Designing an antibody Fv against a HicB-like antitoxin

A glutamate on one of the target's strands is the landmark of this binding site, touched by four heavy-chain residues of the starting antibody. More glutamates lie around it, while a helical stretch of the target faces the light chain. The target is a HicB-like antitoxin domain-containing protein from candidate phyla bacteria.

Target sequence: MKNKLSFYQIVVEPCEEGGFFATCPLLQGCHAEGETFGEAIDNIKDVIQAHLDVRQENGEIIPSIEFKSFPKINFQVLVPVR

Starting Fv: VH: QVQLVQSGAEVKKPGASVKVSCKAFGYNSTHYFMHWVRQAPGQGLEWVGWINPKDGDTRYAQKFQGRVTMTRDTSISTAYMELSRLRSDDTAVYYCARLPPVPPPGTGYYWGQGTMVTVSS VL: DIQMTQSPSSVSASVGDRVTIACQASQSISKFVNWYQQRPGKAPQLLIYKASTLYSGVPSRFSGSGSGTDFTLTINSLQPEDFATYYCQQLVGPDSTFGGGTKLEIK

The predicted pose of the binder on its target:
């Protein structure tokens, strides 16, 4: 079983006009949008994968970490206080 | 109602430089990449590059590397494209555009009206 | 830079016809392809994004398909307003290159 992951930090910003903007700083030009926080994350994940596939097809080595079981992932979410 | 409004037409001589502006209305321009695309008369669309207004990061098509500079002034929501050492084959309409890979439903995609740049001796 | 090869470069067709336009990427780009319509003297207008998703307000006679390297725009039952030039664009690499365009003309 091939258990490799590449970790990429993203930045997700709420927009004043509504919606969310996401970027992946380590992958130049990698960005996505969504109406909700979750949509923006799902969309940027798709765009990240596409960027990595292009780079790998061009012969670039994609950094990865092998693991025996799926690792825990911790993150924080932004929640408005009403 | 998002709108991109570009500066007016320019006539230049070979060897000169041109700087085209693109003012954004109806959204926070620091959040979204701005693309520049040109179209020579009777020709297809040609991607020139993009700028991320938040941090000023840029990417240029290889053809323009060394001759194009993209900048922005976030205080007036305006992006700029400067093309130097102009040649007659730089004659084209230059567009700014917001072109996300995944736009929000019903919005998120916009083109400016275009700026004609004519280079003639 | 990822190259986008668009074919045919022009098509003559009649109102009511079905037209298919192809775009091929020089390497796999997943599904991140936009299709645009451009009328003379106007800025391009988005028709389809993510290869197959219709943009808001675009008539359902337009459709897109494809993934990887081969992409298709189809116009069913051509209308008089559909005679224009069409472009594909990839949005995956750090660049964002366009296909060469397809001019759709009245027969």
């Amino acid at each position: 079983m091939k258990n490799k992951l590449s970790f990429y930090q993203i930045v997700v910003e709420p927009c004043e006009e509504g919606g969310f903007f996401a970027t992946c700083p380590l992958l130049q030009g990698c960005h996505a949008e969504g109406e909700t926080f979750g949509e923006a994350i799902d969309n940027i994940k798709d765009v990240i994968q596409a960027h990595l596939d292009v780079r790998q097809e061009n012969g670039e080595i994609i950094p990865s970490i092998e693991f025996k079981s799926f690792p825990k992932i911790n993150f924080q979410v932004l929640v408005p206080v009403r | 109602q998002v709108q991109l409004v570009q500066s007016g037409a320019e006539v230049k001589k070979p060897g000169a430089s041109v700087k085209v502006s693109c003012k954004a209305f109806g959204y926070n321009s620091t959040h979204y990449f701005m693309h520049w695309v040109r179209q020579a008369p009777g020709q297809g669309l040609e991607w020139v590059g993009w700028i991320n207004p938040k941090d000023g990061d840029t990417r240029y098509a290889q053809k323009f590397q060394g001759r194009v500079t993209m900048t922005r002034d976030t205080s007036i929501s305006t992006a700029y494209m400067e093309l130097s050492r102009l040649r007659s084959d730089d004659t084209a309409v230059y567009y700014c555009a917001r072109l996300p890979p995944v736009p929000p439903p019903g919005t998120g995609y916009y083109w400016g009206q275009g700026t004609m740049v004519t280079v003639s001796s | 830079d990822i190259q986008m090869t668009q074919s045919p470069s022009s098509v003559s067709a009649s109102v009511g016809d079905r037209v298919t336009i192809a775009c091929q990427a020089s390497q796999s780009i997943s599904k991140f392809v936009n299709w645009y319509q451009q009328r003379p003297g106007k800025a391009p207008q988005l028709l389809i994004y993510k290869a197959s998703t219709l943009y808001s307000g675009v008539p359902s006679r337009f459709s897109g398909s494809g993934s990887g390297t081969d992409f298709t725009l189809t116009i069913n039952s051509l209308q008089p307003e559909d005679f224009a030039t069409y472009y594909c664009q990839q949005l995956v690499g750090p660049d964002s290159t366009f296909g060469g365009g397809t001019k759709l003309e009245i027969k």

All structures here are computed, and every verdict on binding is a prediction from a modeled interface, not a measurement. Numbering runs sequentially along each chain, not by an antibody scheme, and antibody residues are marked heavy or light. Each variant is built on and compared with the current lead, initially the starting design.

1. What does heavy F33S + W50L do? Prediction: The variant comes out behind. In the starting design, heavy Phe33 rests against target Phe21, Gly29 and His31, and heavy Trp50 covers target Gln28 and Gly29. The variant cannot be placed reliably on the target, so its contacts are unknown. Losing two broad aromatic surfaces is a plausible cause.

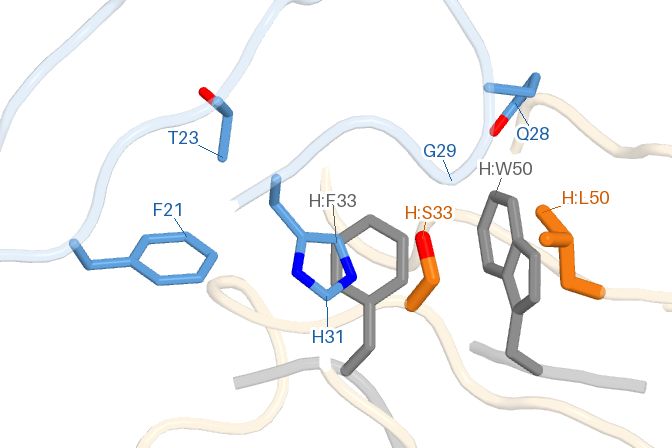
Heavy F33S + W50L near target Phe21, Gln28, Gly29 and His31, with old side chains gray, new ones orange and target residues blue. These views use one predicted model apiece and draw its polar contacts as dashes; the discussion ignores those that don't recur across predictions.

2. How does heavy Y32H + G106S with light G93Y fare? Prediction: Predicted affinity rises, and this becomes the current lead. Heavy His32 gives up the tyrosine's packing but hydrogen-bonds to target Glu33 as well as Glu17. Heavy Ser106 bonds to target Glu35, where glycine had no steady contact, and light Tyr93 lies against target Val54 and Arg55. Hydrogen-bond donors should suit this acidic surface, though no single mutation can take the credit.

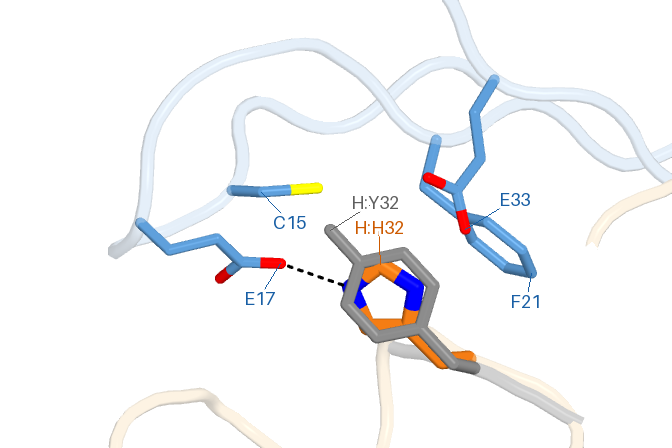
Heavy Y32H beside target Cys15, Glu17, Phe21 and Glu33.

3. What about heavy W50L + light S28N? Prediction: Predicted affinity falls. Heavy Leu50 still reaches target Gly29 but lacks the tryptophan's contact with target Gln28. Light Asn28 only grazes target Val54 and Glu57, whereas serine made a backbone hydrogen bond to the latter. Either loss could account for the result.

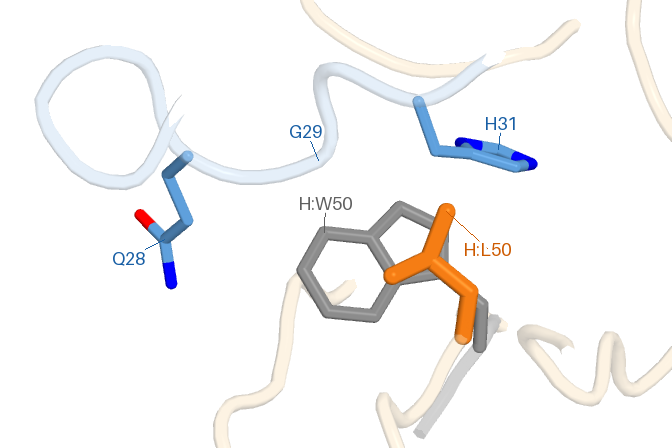
Heavy W50L with target Gln28, Gly29 and His31.

4. What follows from heavy P100K + V102N with light P94Q? Prediction: Expected affinity is about the same, so the current lead stays. Heavy Lys100 adds a salt bridge to target Glu33, heavy Asn102 hydrogen-bonds to target Asn43, and light Gln94 settles against target Gln28. Meanwhile, heavy Arg98 loses its own bridge to target Glu33, so the lysine may simply replace an existing charge partner.

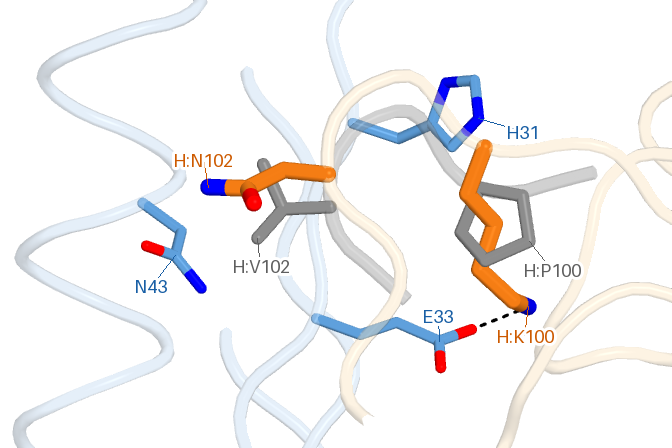
Heavy P100K + V102N near target His31, Glu33 and Asn43.

5. How does heavy D57G with light Q27L + S28R compare? Prediction: It comes out roughly level and is not kept. Three hydrogen bonds disappear, to target Gln28, Asn58 and Glu57. In their place, light Leu27 and Arg28 both lean on target Glu57, and the leucine also meets target Asn58. The new packing may offset the lost bonds, or those bonds may contribute little.

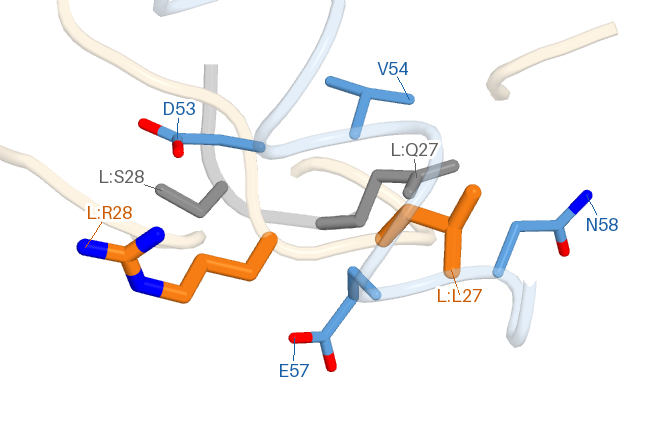
Light Q27L + S28R alongside target Val54, Glu57 and Asn58.

6. What is the effect of heavy D57N with light S28T + Y93K? Prediction: The predicted effect is negative. Heavy Asn57 loses the aspartate's hydrogen bond to target Gln28, while light Thr28 preserves the backbone bond to target Glu57. Light Lys93 keeps contact with target Val54 but not Arg55. A positive side chain may be a poor neighbor for that arginine, though this variant does not test it alone.

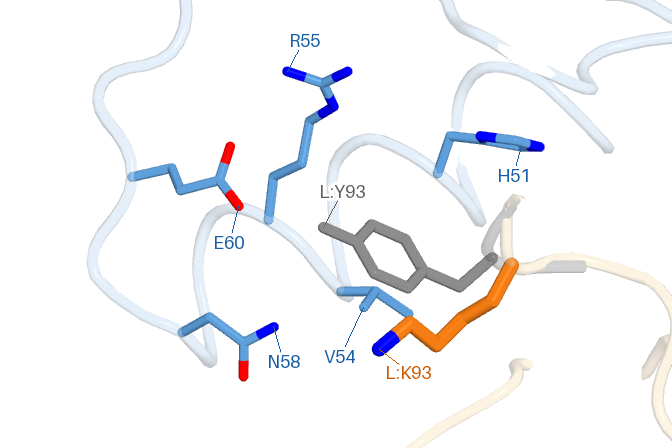
Light Y93K near target His51, Val54, Arg55 and Asn58.

7. Where does heavy W50I + D57L land? Prediction: It is expected to be a weaker binder. Neither new side chain holds a steady contact, so the tryptophan's packing against target Gln28 and Gly29 goes, along with the aspartate's hydrogen bond. Removing heavy Asp57 is tolerated in variant 5, which makes the missing tryptophan the likelier cause. Its large, flat ring probably covers this target loop better than a branched side chain can.

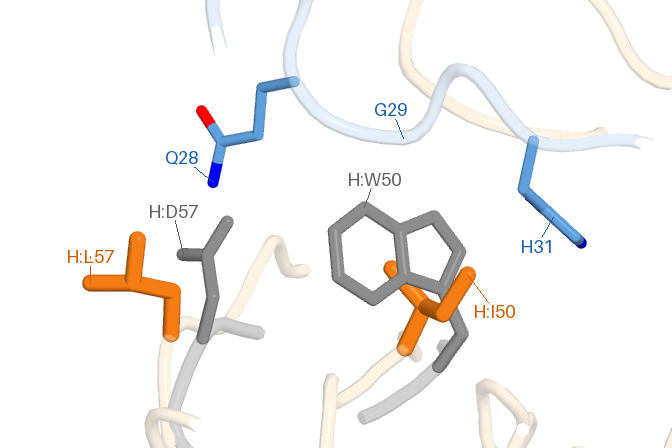
Heavy W50I + D57L with target Gln28, Gly29 and His31.

8. What happens with heavy P100R + light V92H? Prediction: Predicted affinity decreases. Heavy Arg100 forms a salt bridge with target Glu33 as heavy Arg98 loses one, the same exchange seen with lysine in variant 4. Light His92 touches target Val54 in addition to Ala50. These contacts do not explain the decline, although either larger side chain might be harder to accommodate.

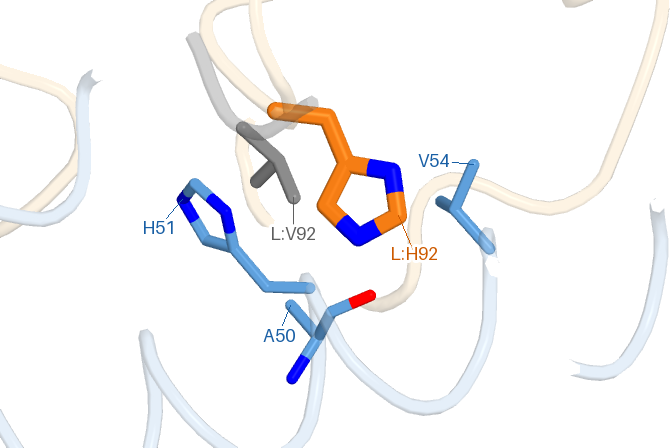
Light V92H beside target Ala50, His51 and Val54.

9. And heavy H32V + P104S? Prediction: This pair comes out ahead and is carried forward. Heavy Val32 trades hydrogen bonds to target Glu17 and Glu33 for contact with target Phe21. Heavy Ser104 adds a backbone hydrogen bond to target Glu33 and reaches target Gly34, while heavy Val102 now pairs backbone to backbone with that same glutamate. Removing the rigid proline may let the third heavy-chain loop, CDR-H3, settle along the target strand.

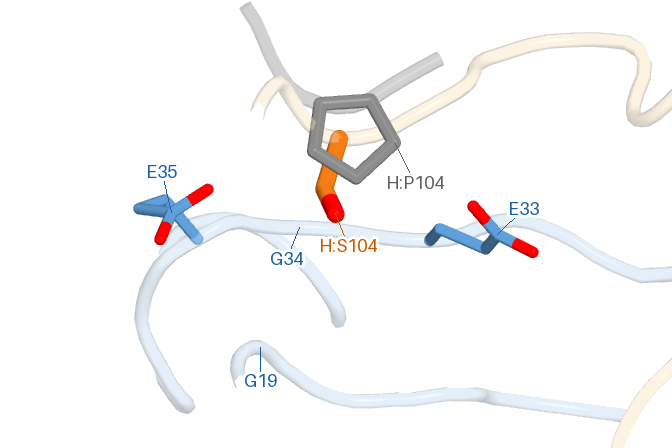
Heavy P104S near target Glu33, Gly34 and Glu35.

10. What does heavy V32H + P100S change? Prediction: Predicted affinity increases, giving a new current lead. Heavy His32 regains its bonds to target Glu17 and Glu33 while also touching target Phe21. Heavy Ser100 sits against target Glu33 as proline did, and heavy Leu99 gains a backbone bond to target His31. Heavy Arg98 loses its salt bridge and heavy Ser104 its backbone bond, both with target Glu33. The histidine's bonds, a more adaptable loop, or both may outweigh those losses.

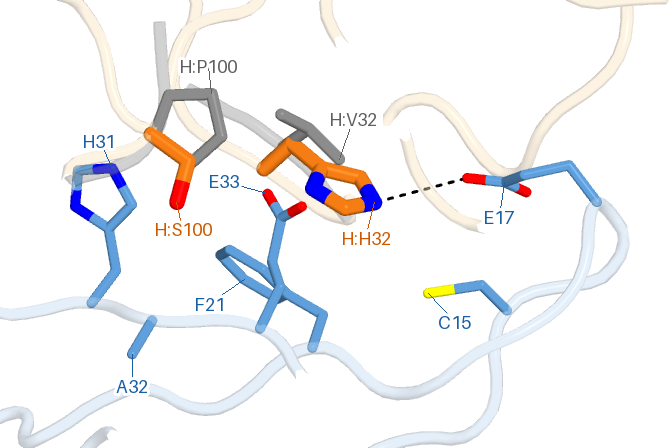
Heavy V32H + P100S among target Glu17, Phe21, His31 and Glu33.

11. How does heavy H31V + S100R perform? Prediction: Predicted affinity falls sharply. Heavy Val31 touches target Glu13 and Phe21, but its side chain cannot replace the histidine's hydrogen bond to that glutamate. Heavy Asp57 also loses its bond to target Gln28. Heavy Arg100 does bridge to target Glu33, yet both variants with this arginine fare worse, suggesting that its bulk may cost more than its charge returns.

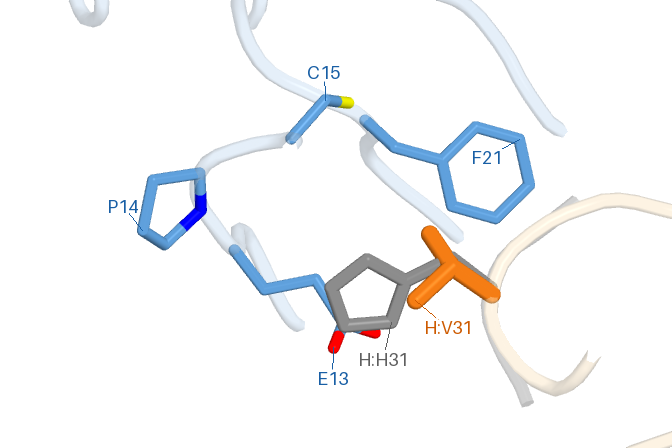
Heavy H31V with target Glu13, Pro14, Cys15 and Phe21.

12. What comes of heavy H35N + light Y93G? Prediction: The variant is expected to be a stronger binder and becomes the current lead. Heavy His35 only brushed target His31, and asparagine makes no steady contact. Light Gly93 gives up most of the tyrosine's contact with target Val54. Elsewhere, heavy Arg59 gains packing against target Gln28 and heavy Leu99 loses its backbone bond. The contacts offer no clear reason for the gain.

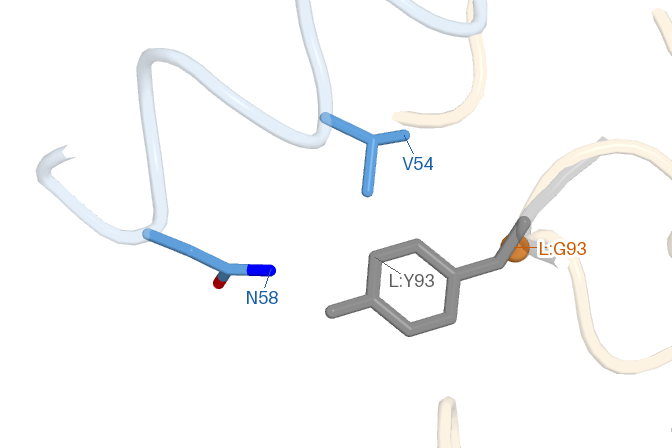
Light Y93G near target Val54 and Asn58.

13. What about heavy S100P + T107S with light P94T? Prediction: It comes out far behind. Heavy Ser107 keeps the hydrogen bond to target Glu33 but, lacking threonine's methyl group, no longer packs against target Gly19 and Glu33. Heavy Pro100 and light Thr94 make closer contact with target Glu33 and Gln28, respectively, while heavy Arg59 lets go of target Gln28 and heavy Pro101 of target Val47. Lost packing and a stiffer loop could both contribute.

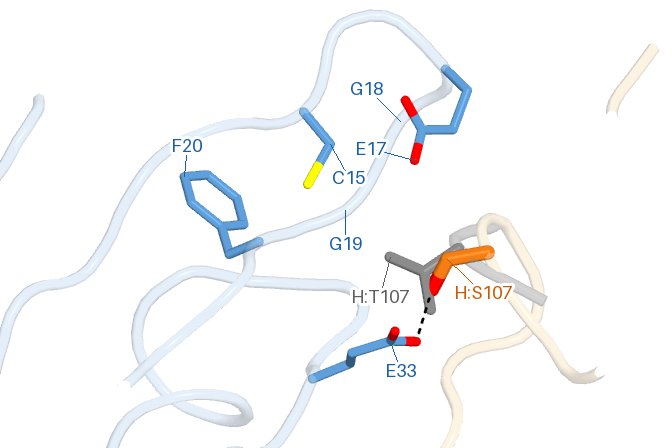
Heavy T107S beside target Glu17, Gly18, Gly19 and Glu33.

14. How does heavy R98Y + P105K + T107Y compare? Prediction: The predicted effect is negative. Heavy Arg98, which in the current lead forms a salt bridge with target Glu17, gives way to a tyrosine with no steady contact. Heavy Tyr107 lies against target Glu17 and abandons threonine's hold on target Gly19 and Glu33. Heavy Lys105 swaps packing for a backbone bond to target Glu35, apparently too little to compensate.

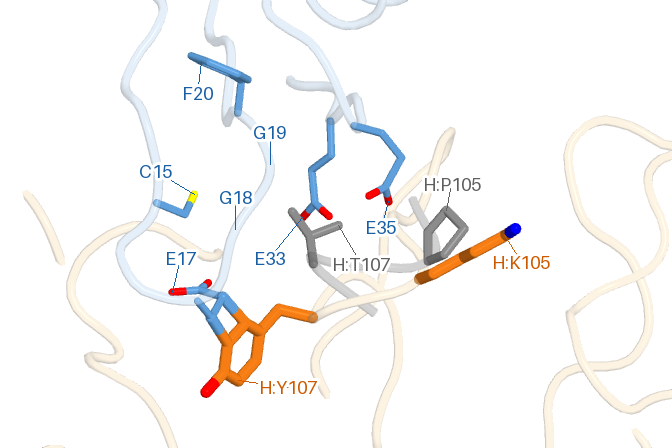
Heavy P105K + T107Y with target Glu17, Gly19, Glu33 and Glu35.

15. What does heavy S106G + light P94V do? Prediction: Predicted affinity decreases. Heavy Ser106 touched target Gly18 and held target Glu35 through both backbone and side-chain hydrogen bonds, and glycine retains none of this. Light Val94 picks up packing against target Gln28 as heavy Arg59 loses it. The missing serine is a reasonable suspect, consistent with variant 2.

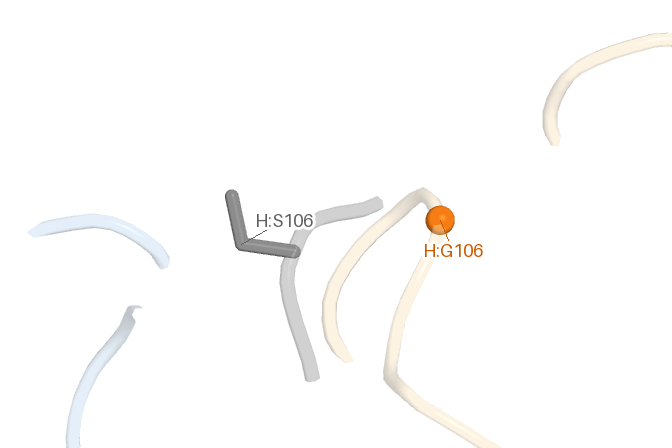
Heavy S106G, with the old binder laid onto the new pose and no target residue near enough to draw.

16. Where does heavy R98E + S104Q stand? Prediction: It comes out behind the current lead. Heavy Glu98 loses the salt bridge to target Glu17 and brings a negative charge toward an acidic surface, where repulsion is plausible. Heavy Gln104 spreads across target Glu33, Gly34 and Glu35 but drops the serine's hydrogen bond to the last of these.

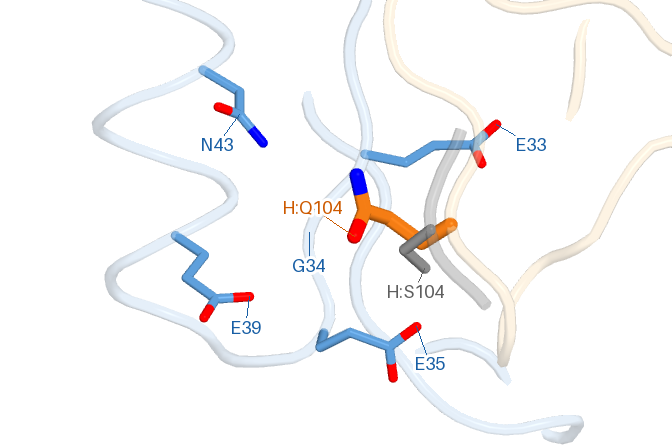
Heavy S104Q near target Glu33, Gly34, Glu35 and Asn43.

17. What is the result of heavy F33T + S106Q? Prediction: A weaker binder is expected. Heavy Thr33 scarcely reaches target His31, where phenylalanine spanned target Phe21, Gly29 and His31. Heavy Gln106 bonds to the backbone of target Gly19, but neither it nor heavy Ser104 now hydrogen-bonds to target Glu35. Both the lost ring and the disrupted bonds probably matter.

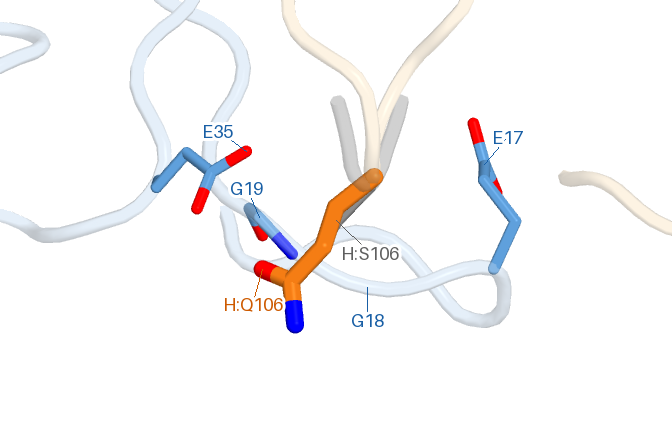
Heavy S106Q with target Glu17, Gly18, Gly19 and Glu35.

18. How does heavy H32Y + V102N fare? Prediction: Predicted affinity is essentially unchanged, and the current lead stands. Heavy Tyr32 gives up hydrogen bonds to target Glu17 and Glu33 while extending its packing to target Cys15. Heavy Asn102 keeps valine's packing partners and still bonds to the backbone of target Glu33. Heavy Arg98 loses its salt bridge, so that interaction appears dispensable in this setting.

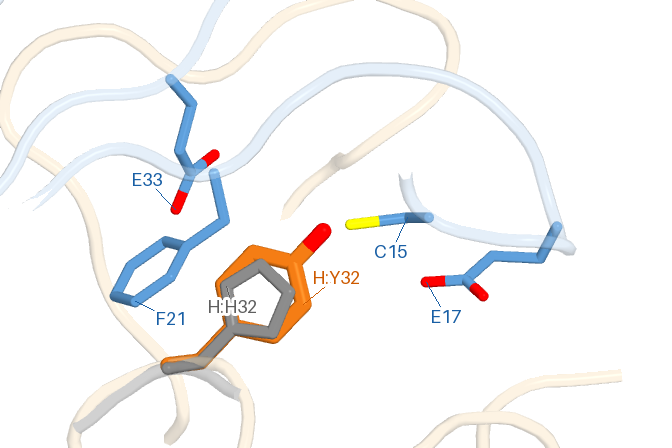
Heavy H32Y beside target Cys15, Glu17, Phe21 and Glu33.

The best design overall is variant 12, which comes out far ahead of the start in the prediction and has a confidently modeled interface. It carries heavy Y32H + H35N + P100S + P104S + G106S, with the light chain back at its starting sequence.

Final Fv: VH: QVQLVQSGAEVKKPGASVKVSCKAFGYNSTHHFMNWVRQAPGQGLEWVGWINPKDGDTRYAQKFQGRVTMTRDTSISTAYMELSRLRSDDTAVYYCARLSPVPSPSTGYYWGQGTMVTVSS VL: DIQMTQSPSSVSASVGDRVTIACQASQSISKFVNWYQQRPGKAPQLLIYKASTLYSGVPSRFSGSGSGTDFTLTINSLQPEDFATYYCQQLVGPDSTFGGGTKLEIK

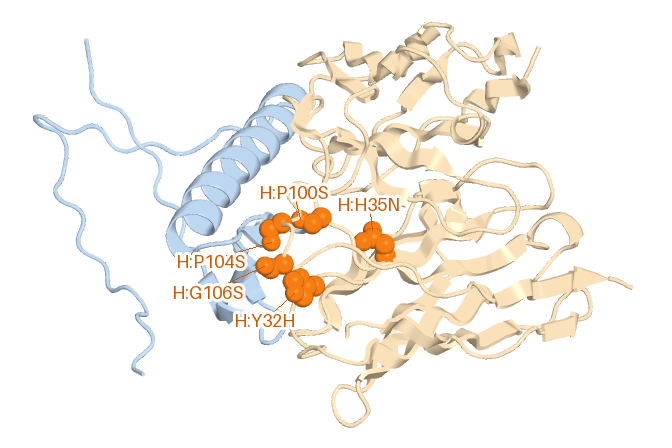
The whole final complex, with the target pale blue, the binder pale orange and side chains that differ from the start as orange spheres.

What does this target want from a binder? Every variant combines mutations, so the preferences at single positions are inferences. Along target Glu33 and Glu35, the predictions favor small hydrogen-bonding side chains in CDR-H3: heavy Ser104, Ser106 and Thr107, with serine at heavy position 100 and backbone pairing from heavy Val102. Near target Glu13 and Glu17, they favor a donor at heavy His31 and a positive charge at heavy Arg98. Heavy position 32 appears to accept either histidine's hydrogen bonds or tyrosine's packing.

Over the patch around target Gly29, the predictions favor the aromatic rings of heavy Phe33 and Trp50. Light Phe32 and Val92 supply nonpolar contact with the target helix, and light position 93 can remain glycine. The changes to avoid, as modeled, are shrinking those two heavy-chain aromatics, placing arginine at heavy position 100 or glutamate at heavy position 98, and putting bulky side chains in place of the small hydroxyl-bearing residues of CDR-H3.